# Nanobody substitutions at the surface of a YafQ family toxin

The target is a YafQ family toxin from a bacterial type II toxin-antitoxin system.

Target sequence: MTYTVHTTSKFERDIKRCKKRHLDINLLLETVEILKNTGSLPSQYHPHKLSGKYAGLWECHIQGDWLLIWSQDDTELILLFTDIGTHSDLF

Starting nanobody (VHH): DVQLVESGGGLVQAGGSLRLSCAASGFTISEYNMYWGRQAPGKGREWVSGIYESKGVTAYASSVKGRFTISRDNAKNTLYLQMNNLKPEDTALYYCAKGEIVSLTIDKYWGQGTQVTVSS

A model of the two together, with the target as the first chain:
């Protein structure tokens, strides 16, 4: 099964910031590809659900302190990427 | 000159095993994301498995997870797919691919394929 990928305007702004700060785009693209094709991530990404401000969303660790945040609908097969950045950028 | 040559396909009974090989030349496989895909008659090509360089992880389509294992031998510059507990629905032409980041996409460069036929 393959998920449909969407992004928010916030995510697109976050991407521009992360590119200026030398985020490895390869790692992001690999992460998105795995999620799109499987709906899950290997444990090396430390995927988990968030609480508080981002309750109900997922988070994973792309590289070092870079975080990716998304919502996932396993019924409609939808991934919506909402945030990317360091912990201090997002929290 | 990038070249990918798949081999190891054949006819096998359901429940059997095969190991596919993909000999690569013109590049070093340990430096790229590598993939297996398959195409059943009358269907589009489907992603089967990937081995990803940046974190050294593997991933599998749900239909093959637990039965198939992707691996590589860097000294032989060869990618493998160990297929166990084969089912008739695994019948397909199997391709390996080299991944390359082009702008903001991952382009895949596919080999010619090796046929796997699983009889019931």
């Amino acid at each position: 099964m393959t998920y449909t990928v969407h992004t928010t305007s916030k995510f697109e702004r976050d991407i521009k910031r992360c590119k200026k700060r030398h985020l490895d785009i390869n790692l992001l693209l690999e992460t998105v590809e795995i999620l799109k094709n499987t709906g899950s991530l290997p444990s090396q990404y430390h995927p988990h659900k968030l609480s508080g401000k981002y309750a109900g969303l997922w988070e994973c660790h792309i590289q070092g302190d870079w975080l990716l945040i998304w919502s996932q609908d396993d019924t409609e097969l939808i991934l919506l990427f909402t945030d990317i950045g360091t912990h201090s950028d997002l929290f | 000159d990038v070249q990918l040559v798949e081999s190891g396909g054949g006819l096998v009974q359901a429940g059997g095993s095969l190991r596919l090989s993909c000999a690569a030349s013109g590049f070093t496989i340990s430096e790229y994301n590598m993939y297996w895909g398959r195409q059943a008659p009358g269907k589009g090509r489907e992603w089967v498995s990937g081995i990803y360089e940046s974190k050294g992880v593997t991933a599998y389509a749900s239909s093959v997870k637990g039965r198939f294992t992707i691996s590589r031998d860097n000294a032989k510059n060869t990618l493998y797919l160990q297929m166990n507990n084969l089912k008739p629905e695994d019948t397909a032409l199997y391709y390996c691919a080299k991944g390359e980041i082009v702008s903001l996409t991952i382009d895949k460069y596919w080999g010619q394929g090796t046929q796997v036929t699983v009889s019931s």

Numbering is sequential along each chain and follows no antibody scheme. The site is mostly helical, with acidic target Glu30 and Glu33 among hydrophobic Leu27, Leu29 and Ile34. Target Pro42, Gln44, Tyr45 and Ile62 extend this surface.

Initially, binder Asn33 and Tyr35 in CDR1 hydrogen-bond to the two glutamates. CDR2 reaches from those acids to target Ile62, CDR3 meets target Asn26, Leu29 and Glu33, and framework Trp47 rests against target Asn37 and Thr38.

All structures and outcomes here are computed, with no experimental confirmation. Each trial makes substitutions in the working design, the best binder so far, and is compared with it.

## Trial 1: Tyr35Pro + Glu53Ala

Predicted affinity decreases sharply with Tyr35Pro + Glu53Ala. Binder Tyr35 lies against target Glu33 and hydrogen-bonds to it, while binder Glu53 only grazes target Glu30. The variant has no reliable bound model. Proline removes the hydroxyl and may distort the backbone, though its effect is not isolated.

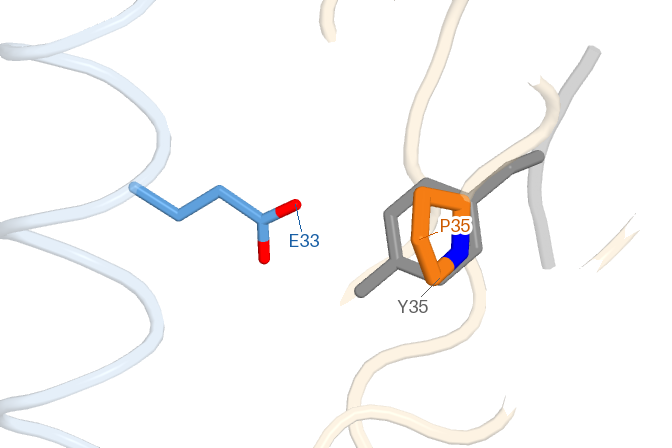
Tyr35Pro near target Glu33, with the old side chain gray, the new one orange and target residues blue. In every panel, a dashed line is a polar contact in that particular model; the text goes by what most predictions agree on, which may be fewer bonds.

## Trial 2: Tyr32Val + Glu53Val

Tyr32Val + Glu53Val gives a better predicted binder and becomes the working design. Binder position 32 still makes no lasting contact, and position 53 still only brushes target Glu30. However, binder Ser54 gains a backbone hydrogen bond to that glutamate, and binder Lys55 meets target Leu27. Removing a negative charge beside an acid may let CDR2 settle closer.

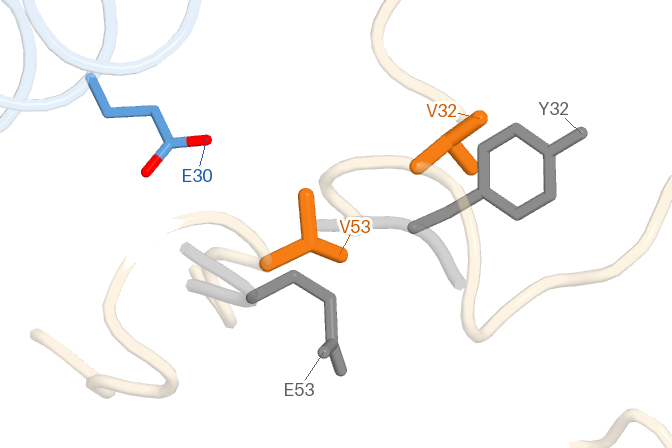
Tyr32Val + Glu53Val with target Glu30.

## Trial 3: Lys55Gly + Val57Leu + Ile101Val

Lys55Gly + Val57Leu + Ile101Val badly underperforms in silico, leaving the binder's placement uncertain. Binder Lys55 lies along target Leu27, Tyr45 and Ile62 and hydrogen-bonds to the Ile62 backbone, a reach glycine lacks. The other substitutions reshape binder Val57, against target Pro42 and Gln44, and shorten binder Ile101, against target Leu29.

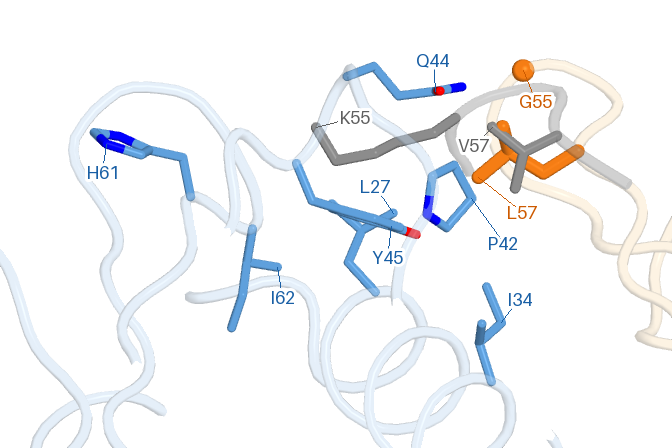
Lys55Gly + Val57Leu near target Pro42, Tyr45 and Ile62.

## Trial 4: Asn33Ser + Val53Tyr

Asn33Ser + Val53Tyr is computed to be strongly unfavorable. Serine keeps a hydrogen bond to target Glu30, and the new tyrosine bonds to target Asp24 and Asn26. Yet binder Tyr35 and Tyr52 both lose their hydrogen bonds to target Glu33, which suggests that these central bonds outweigh the added contacts.

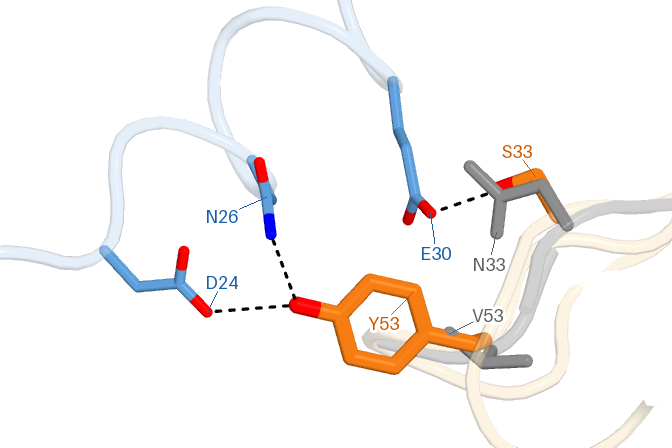
Asn33Ser + Val53Tyr with target Asp24, Asn26 and Glu30.

## Trial 5: Asn33Asp + Ile106Val

Asn33Asp + Ile106Val yields a far poorer predicted binder, with no dependable bound arrangement. Binder Asn33 hydrogen-bonds to target Glu30, so aspartate probably turns an attraction into charge repulsion. Valine also trims the binder side chain at 106 that contacts target Leu29.

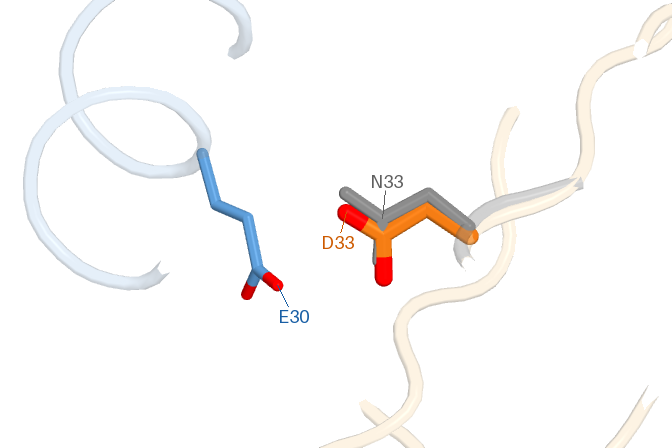
Asn33Asp near target Glu30, superimposed on the working design's pose.

## Trial 6: Tyr52Arg + Val53Asn + Ser54Tyr

Tyr52Arg + Val53Asn + Ser54Tyr is predicted to be very harmful, and no convincing complex emerges. Binder Tyr52 covers target Glu30, Glu33 and Ile34, and arginine may replace that ring poorly despite its complementary charge. Tyrosine may also crowd the space where binder Ser54 bonds to target Glu30.

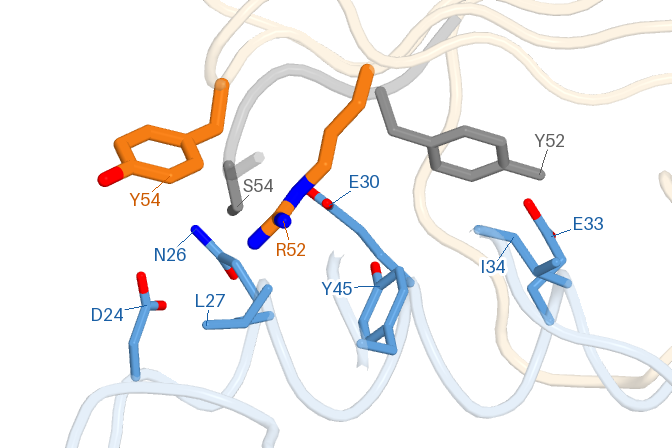
Tyr52Arg + Ser54Tyr near target Glu30 and Glu33, overlaid on the working design's pose.

## Trial 7: Ser54Thr + Lys55Pro + Asp107Pro

With Ser54Thr + Lys55Pro + Asp107Pro, predicted affinity decreases steeply. The new contacts cannot be assigned. Threonine adds a branch beside target Glu30, and proline removes the lysine's reach to target Ile62. Binder Asp107 has no stable target contact, but proline there could bend CDR3.

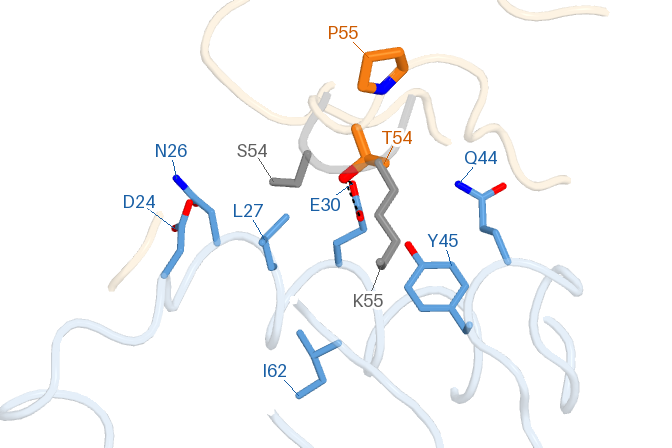
Ser54Thr + Lys55Pro near target Leu27, Glu30 and Ile62.

## Trial 8: Tyr52His + Val57Ala + Ala59Val

Tyr52His + Val57Ala + Ala59Val underperforms by a wide margin in silico, with no trustworthy binding geometry. Histidine may be too short to keep the tyrosine's bond to target Glu33. Alanine offers target Pro42 less surface, while valine adds bulk where binder Ala59 already meets target Ile34.

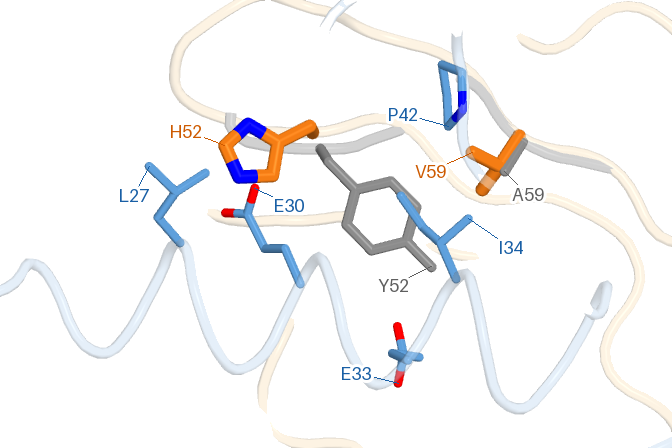
Tyr52His + Ala59Val near target Glu33 and Ile34, placed on the working design's pose.

## Trial 9: Asn33Ile + Lys55Asp + Ile101Trp

Asn33Ile + Lys55Asp + Ile101Trp is computed to be highly unfavorable, and the binder cannot be placed reliably. Isoleucine lacks the amide that bonds to target Glu30. Short, negative aspartate is an unlikely stand-in for lysine at target Ile62, and tryptophan may crowd target Leu29.

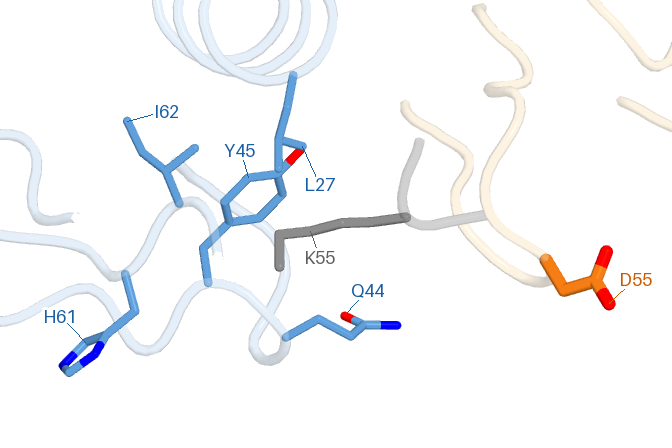
Lys55Asp near target Tyr45 and Ile62, superimposed on the working design's pose.

## Trial 10: Val57Leu + Ile101Val + Leu104Ile

Val57Leu + Ile101Val + Leu104Ile makes a much poorer predicted binder, without a well-defined complex. All three side chains stay hydrophobic, so shape is the likely problem. Leucine may fit target Pro42 and Gln44 less well than binder Val57 does, but the contacts do not explain so large a drop.

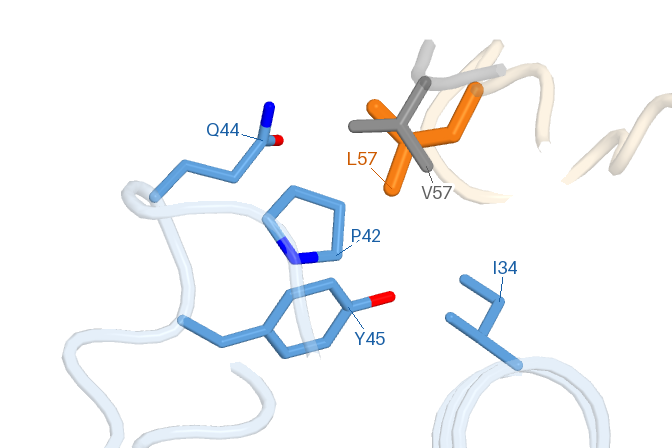
Val57Leu near target Pro42 and Gln44.

## Trial 11: Ser54Asn + Lys55Met + Thr58Trp

Ser54Asn + Lys55Met + Thr58Trp is predicted to be severely harmful, leaving the interface unresolved. Methionine is long like lysine but cannot donate a side-chain hydrogen bond to the target Ile62 backbone. Asparagine and tryptophan add bulk near target Glu30 and Pro42, respectively, which may also contribute.

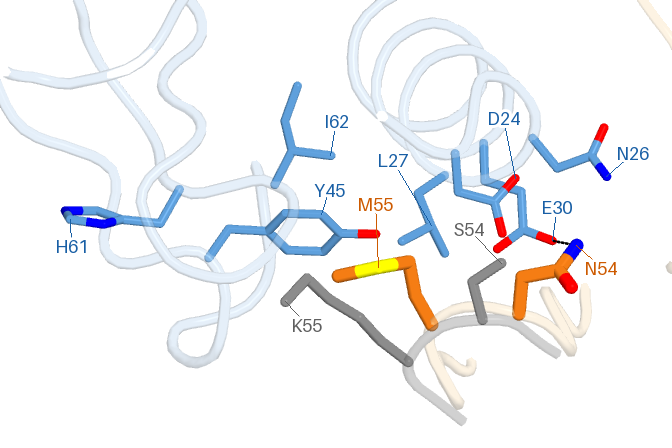
Ser54Asn + Lys55Met near target Glu30, Tyr45 and Ile62.

## Trial 12: Thr58Ala + Ile101Thr + Ser103Gly

With Thr58Ala + Ile101Thr + Ser103Gly, predicted affinity increases, and all three join the working design. Binder position 101 trades its contact with target Leu29 for a hydrogen bond to target Asn26. Binder positions 58 and 103 remain peripheral, while binder Leu104 now rests against target Ile25. The flexible glycine may help CDR3 adjust.

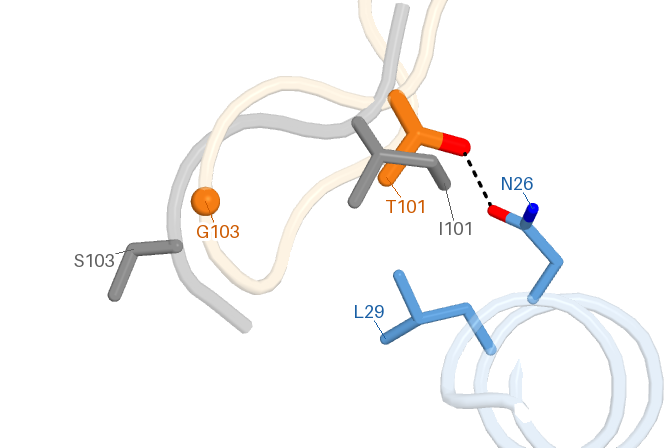
Ile101Thr + Ser103Gly with target Asn26 and Leu29.

## Trial 13: Asn33Pro + Ser54Gly + Thr101Val

Asn33Pro + Ser54Gly + Thr101Val outperforms the working design in silico and is carried forward. Binder positions 33 and 54 give up side-chain hydrogen bonds to target Glu30, but Gly54 keeps its backbone bond and Val53 adds another. Glycine may let the loop's backbone amides cradle the carboxylate.

Binder Val101 contacts target Asn26 and Leu29 in place of threonine's hydrogen bond, so this valine alone probably does not explain trials 3 and 10. Binder Lys55 gains contact with target Gln44, while binder Leu104 loosens from target Ile25.

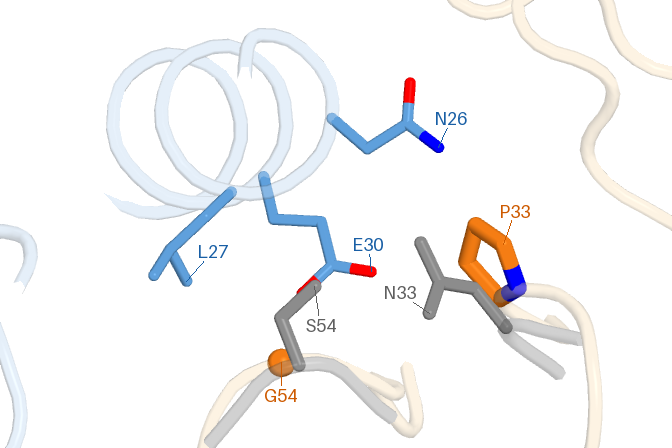
Asn33Pro + Ser54Gly with target Asn26, Leu27 and Glu30.

## Trial 14: Tyr35Arg + Lys108Asn

Tyr35Arg + Lys108Asn is computed to be unfavorable. Arginine forms a salt bridge with target Glu33, but the tyrosine's ring contact and the lysine's own salt bridge to that residue disappear. One partner seems to serve this acid less well than the original two. Binder Val101 also loses contact with target Asn26.

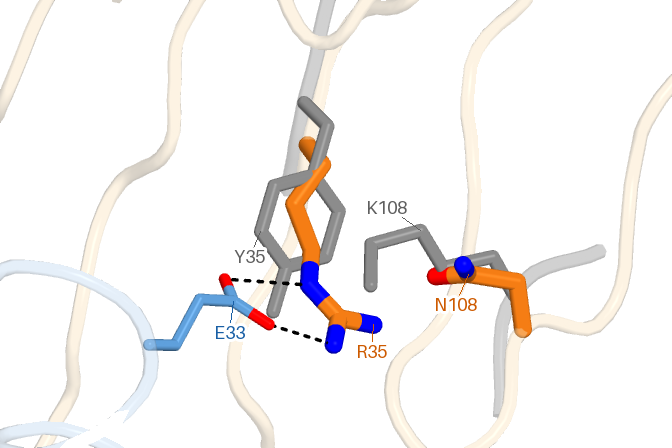
Tyr35Arg + Lys108Asn with target Glu33.

## Trial 15: Gly56Asn + Ile106Leu

Gly56Asn + Ile106Leu is predicted to be harmless but no improvement, so the working design stays. Binder position 56 makes no persistent contact either way. Leucine keeps the contact with target Leu29 and shifts from target Glu30 to Glu33, while binder Pro33 settles against target Glu30, apparently an even exchange.

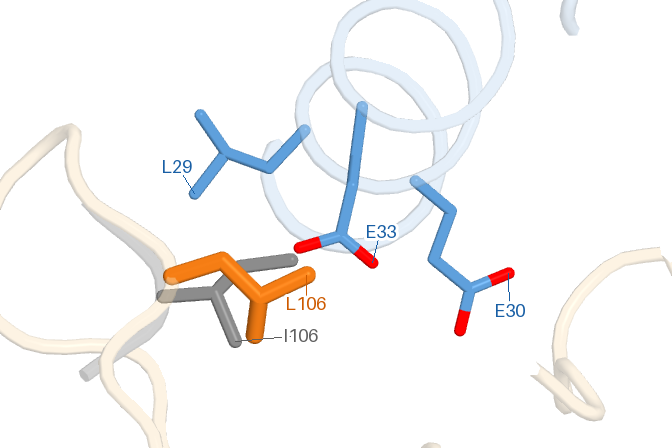
Ile106Leu with target Leu29, Glu30 and Glu33.

## Trial 16: Gly54Ala + Gly103Glu

After Gly54Ala + Gly103Glu, predicted affinity decreases. Alanine keeps the backbone bond to target Glu30 and adds contact with target Leu27, while the new glutamate only skims target Leu29. These contacts do not explain the loss. Reduced loop flexibility or added negative charge near an acidic surface might.

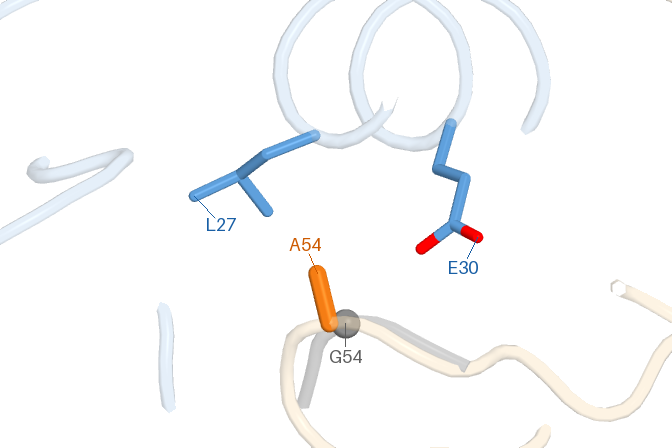
Gly54Ala with target Leu27 and Glu30.

## Trial 17: Lys55Ile + Leu104Trp + Thr105Trp

Lys55Ile + Leu104Trp + Thr105Trp greatly underperforms in silico. Binder Trp104 reaches target Phe11, Ile15, Leu28 and Leu29, whereas binder Trp105 makes little contact. Isoleucine retains target Gln44 and Tyr45 but loses both the packing and the hydrogen bond at target Ile62, and binder Val101 leaves target Asn26. The added hydrophobic surface apparently cannot offset these losses.

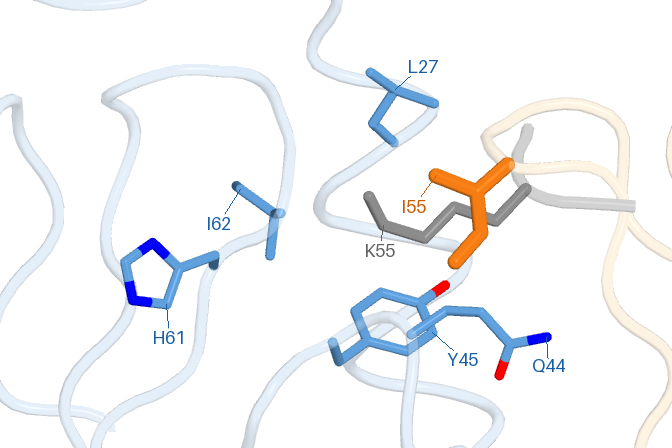
Lys55Ile near target Gln44, Tyr45 and Ile62.

## Trial 18: Pro33Tyr + Tyr52His + Val53Tyr

Pro33Tyr + Tyr52His + Val53Tyr produces a far poorer predicted binder, with no credible bound model. Two new tyrosines may crowd target Glu30, where the backbone of binder Val53 bonds. Histidine removes the hydroxyl that binder Tyr52 offers target Glu33.

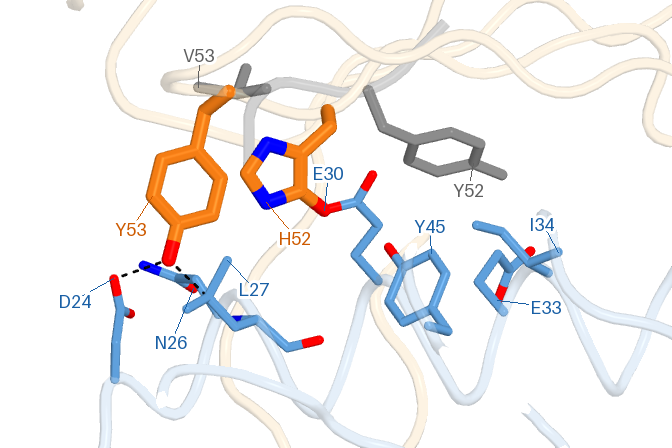
Tyr52His + Val53Tyr near target Glu30, Glu33 and Ile34.

## The final design

The best design comes from trial 13 and carries Tyr32Val + Asn33Pro + Glu53Val + Ser54Gly + Thr58Ala + Ile101Val + Ser103Gly relative to the start. It is a far better predicted binder than the starting nanobody, with a confidently modelled interface.

Final sequence: DVQLVESGGGLVQAGGSLRLSCAASGFTISEVPMYWGRQAPGKGREWVSGIYVGKGVAAYASSVKGRFTISRDNAKNTLYLQMNNLKPEDTALYYCAKGEVVGLTIDKYWGQGTQVTVSS

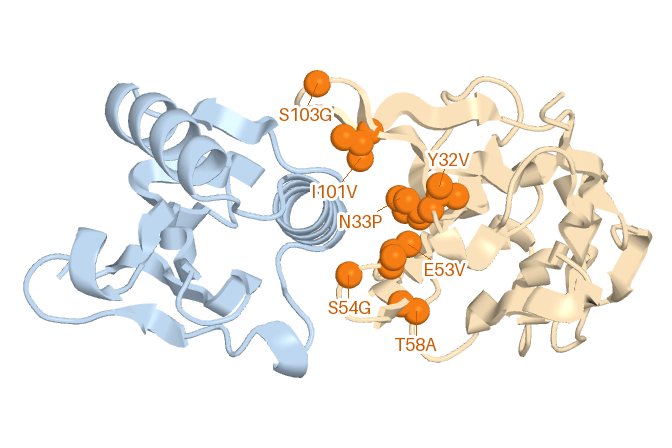
The final complex, with the target pale blue, the binder pale orange and side chains that differ from the start as orange spheres.

## What this target wants from a binder

Every trial combines substitutions, so preferences at single positions are inferences. The predictions favor surrounding target Glu33 with binder Tyr35, Tyr52 and Lys108, which supply two hydroxyl-bearing rings and a positive charge. At target Glu30, they favor backbone hydrogen bonds from a compact, uncharged binder Val53 and Gly54. Binder Lys55 provides a long chain against target Tyr45 and a donor for the target Ile62 backbone.

Around these, the favored binder has modest hydrophobic side chains: Val57, Ala59, Val101, and isoleucine or leucine at 106. Its framework Trp47 keeps its contacts but is never varied.

The predictions argue against adding acids near the target's glutamates, crowding binder positions 53 and 54, or replacing binder Tyr35, Tyr52, Lys55 or Val57. They favor preserving the bonds to target Glu33 and Ile62 over gaining contacts at the rim.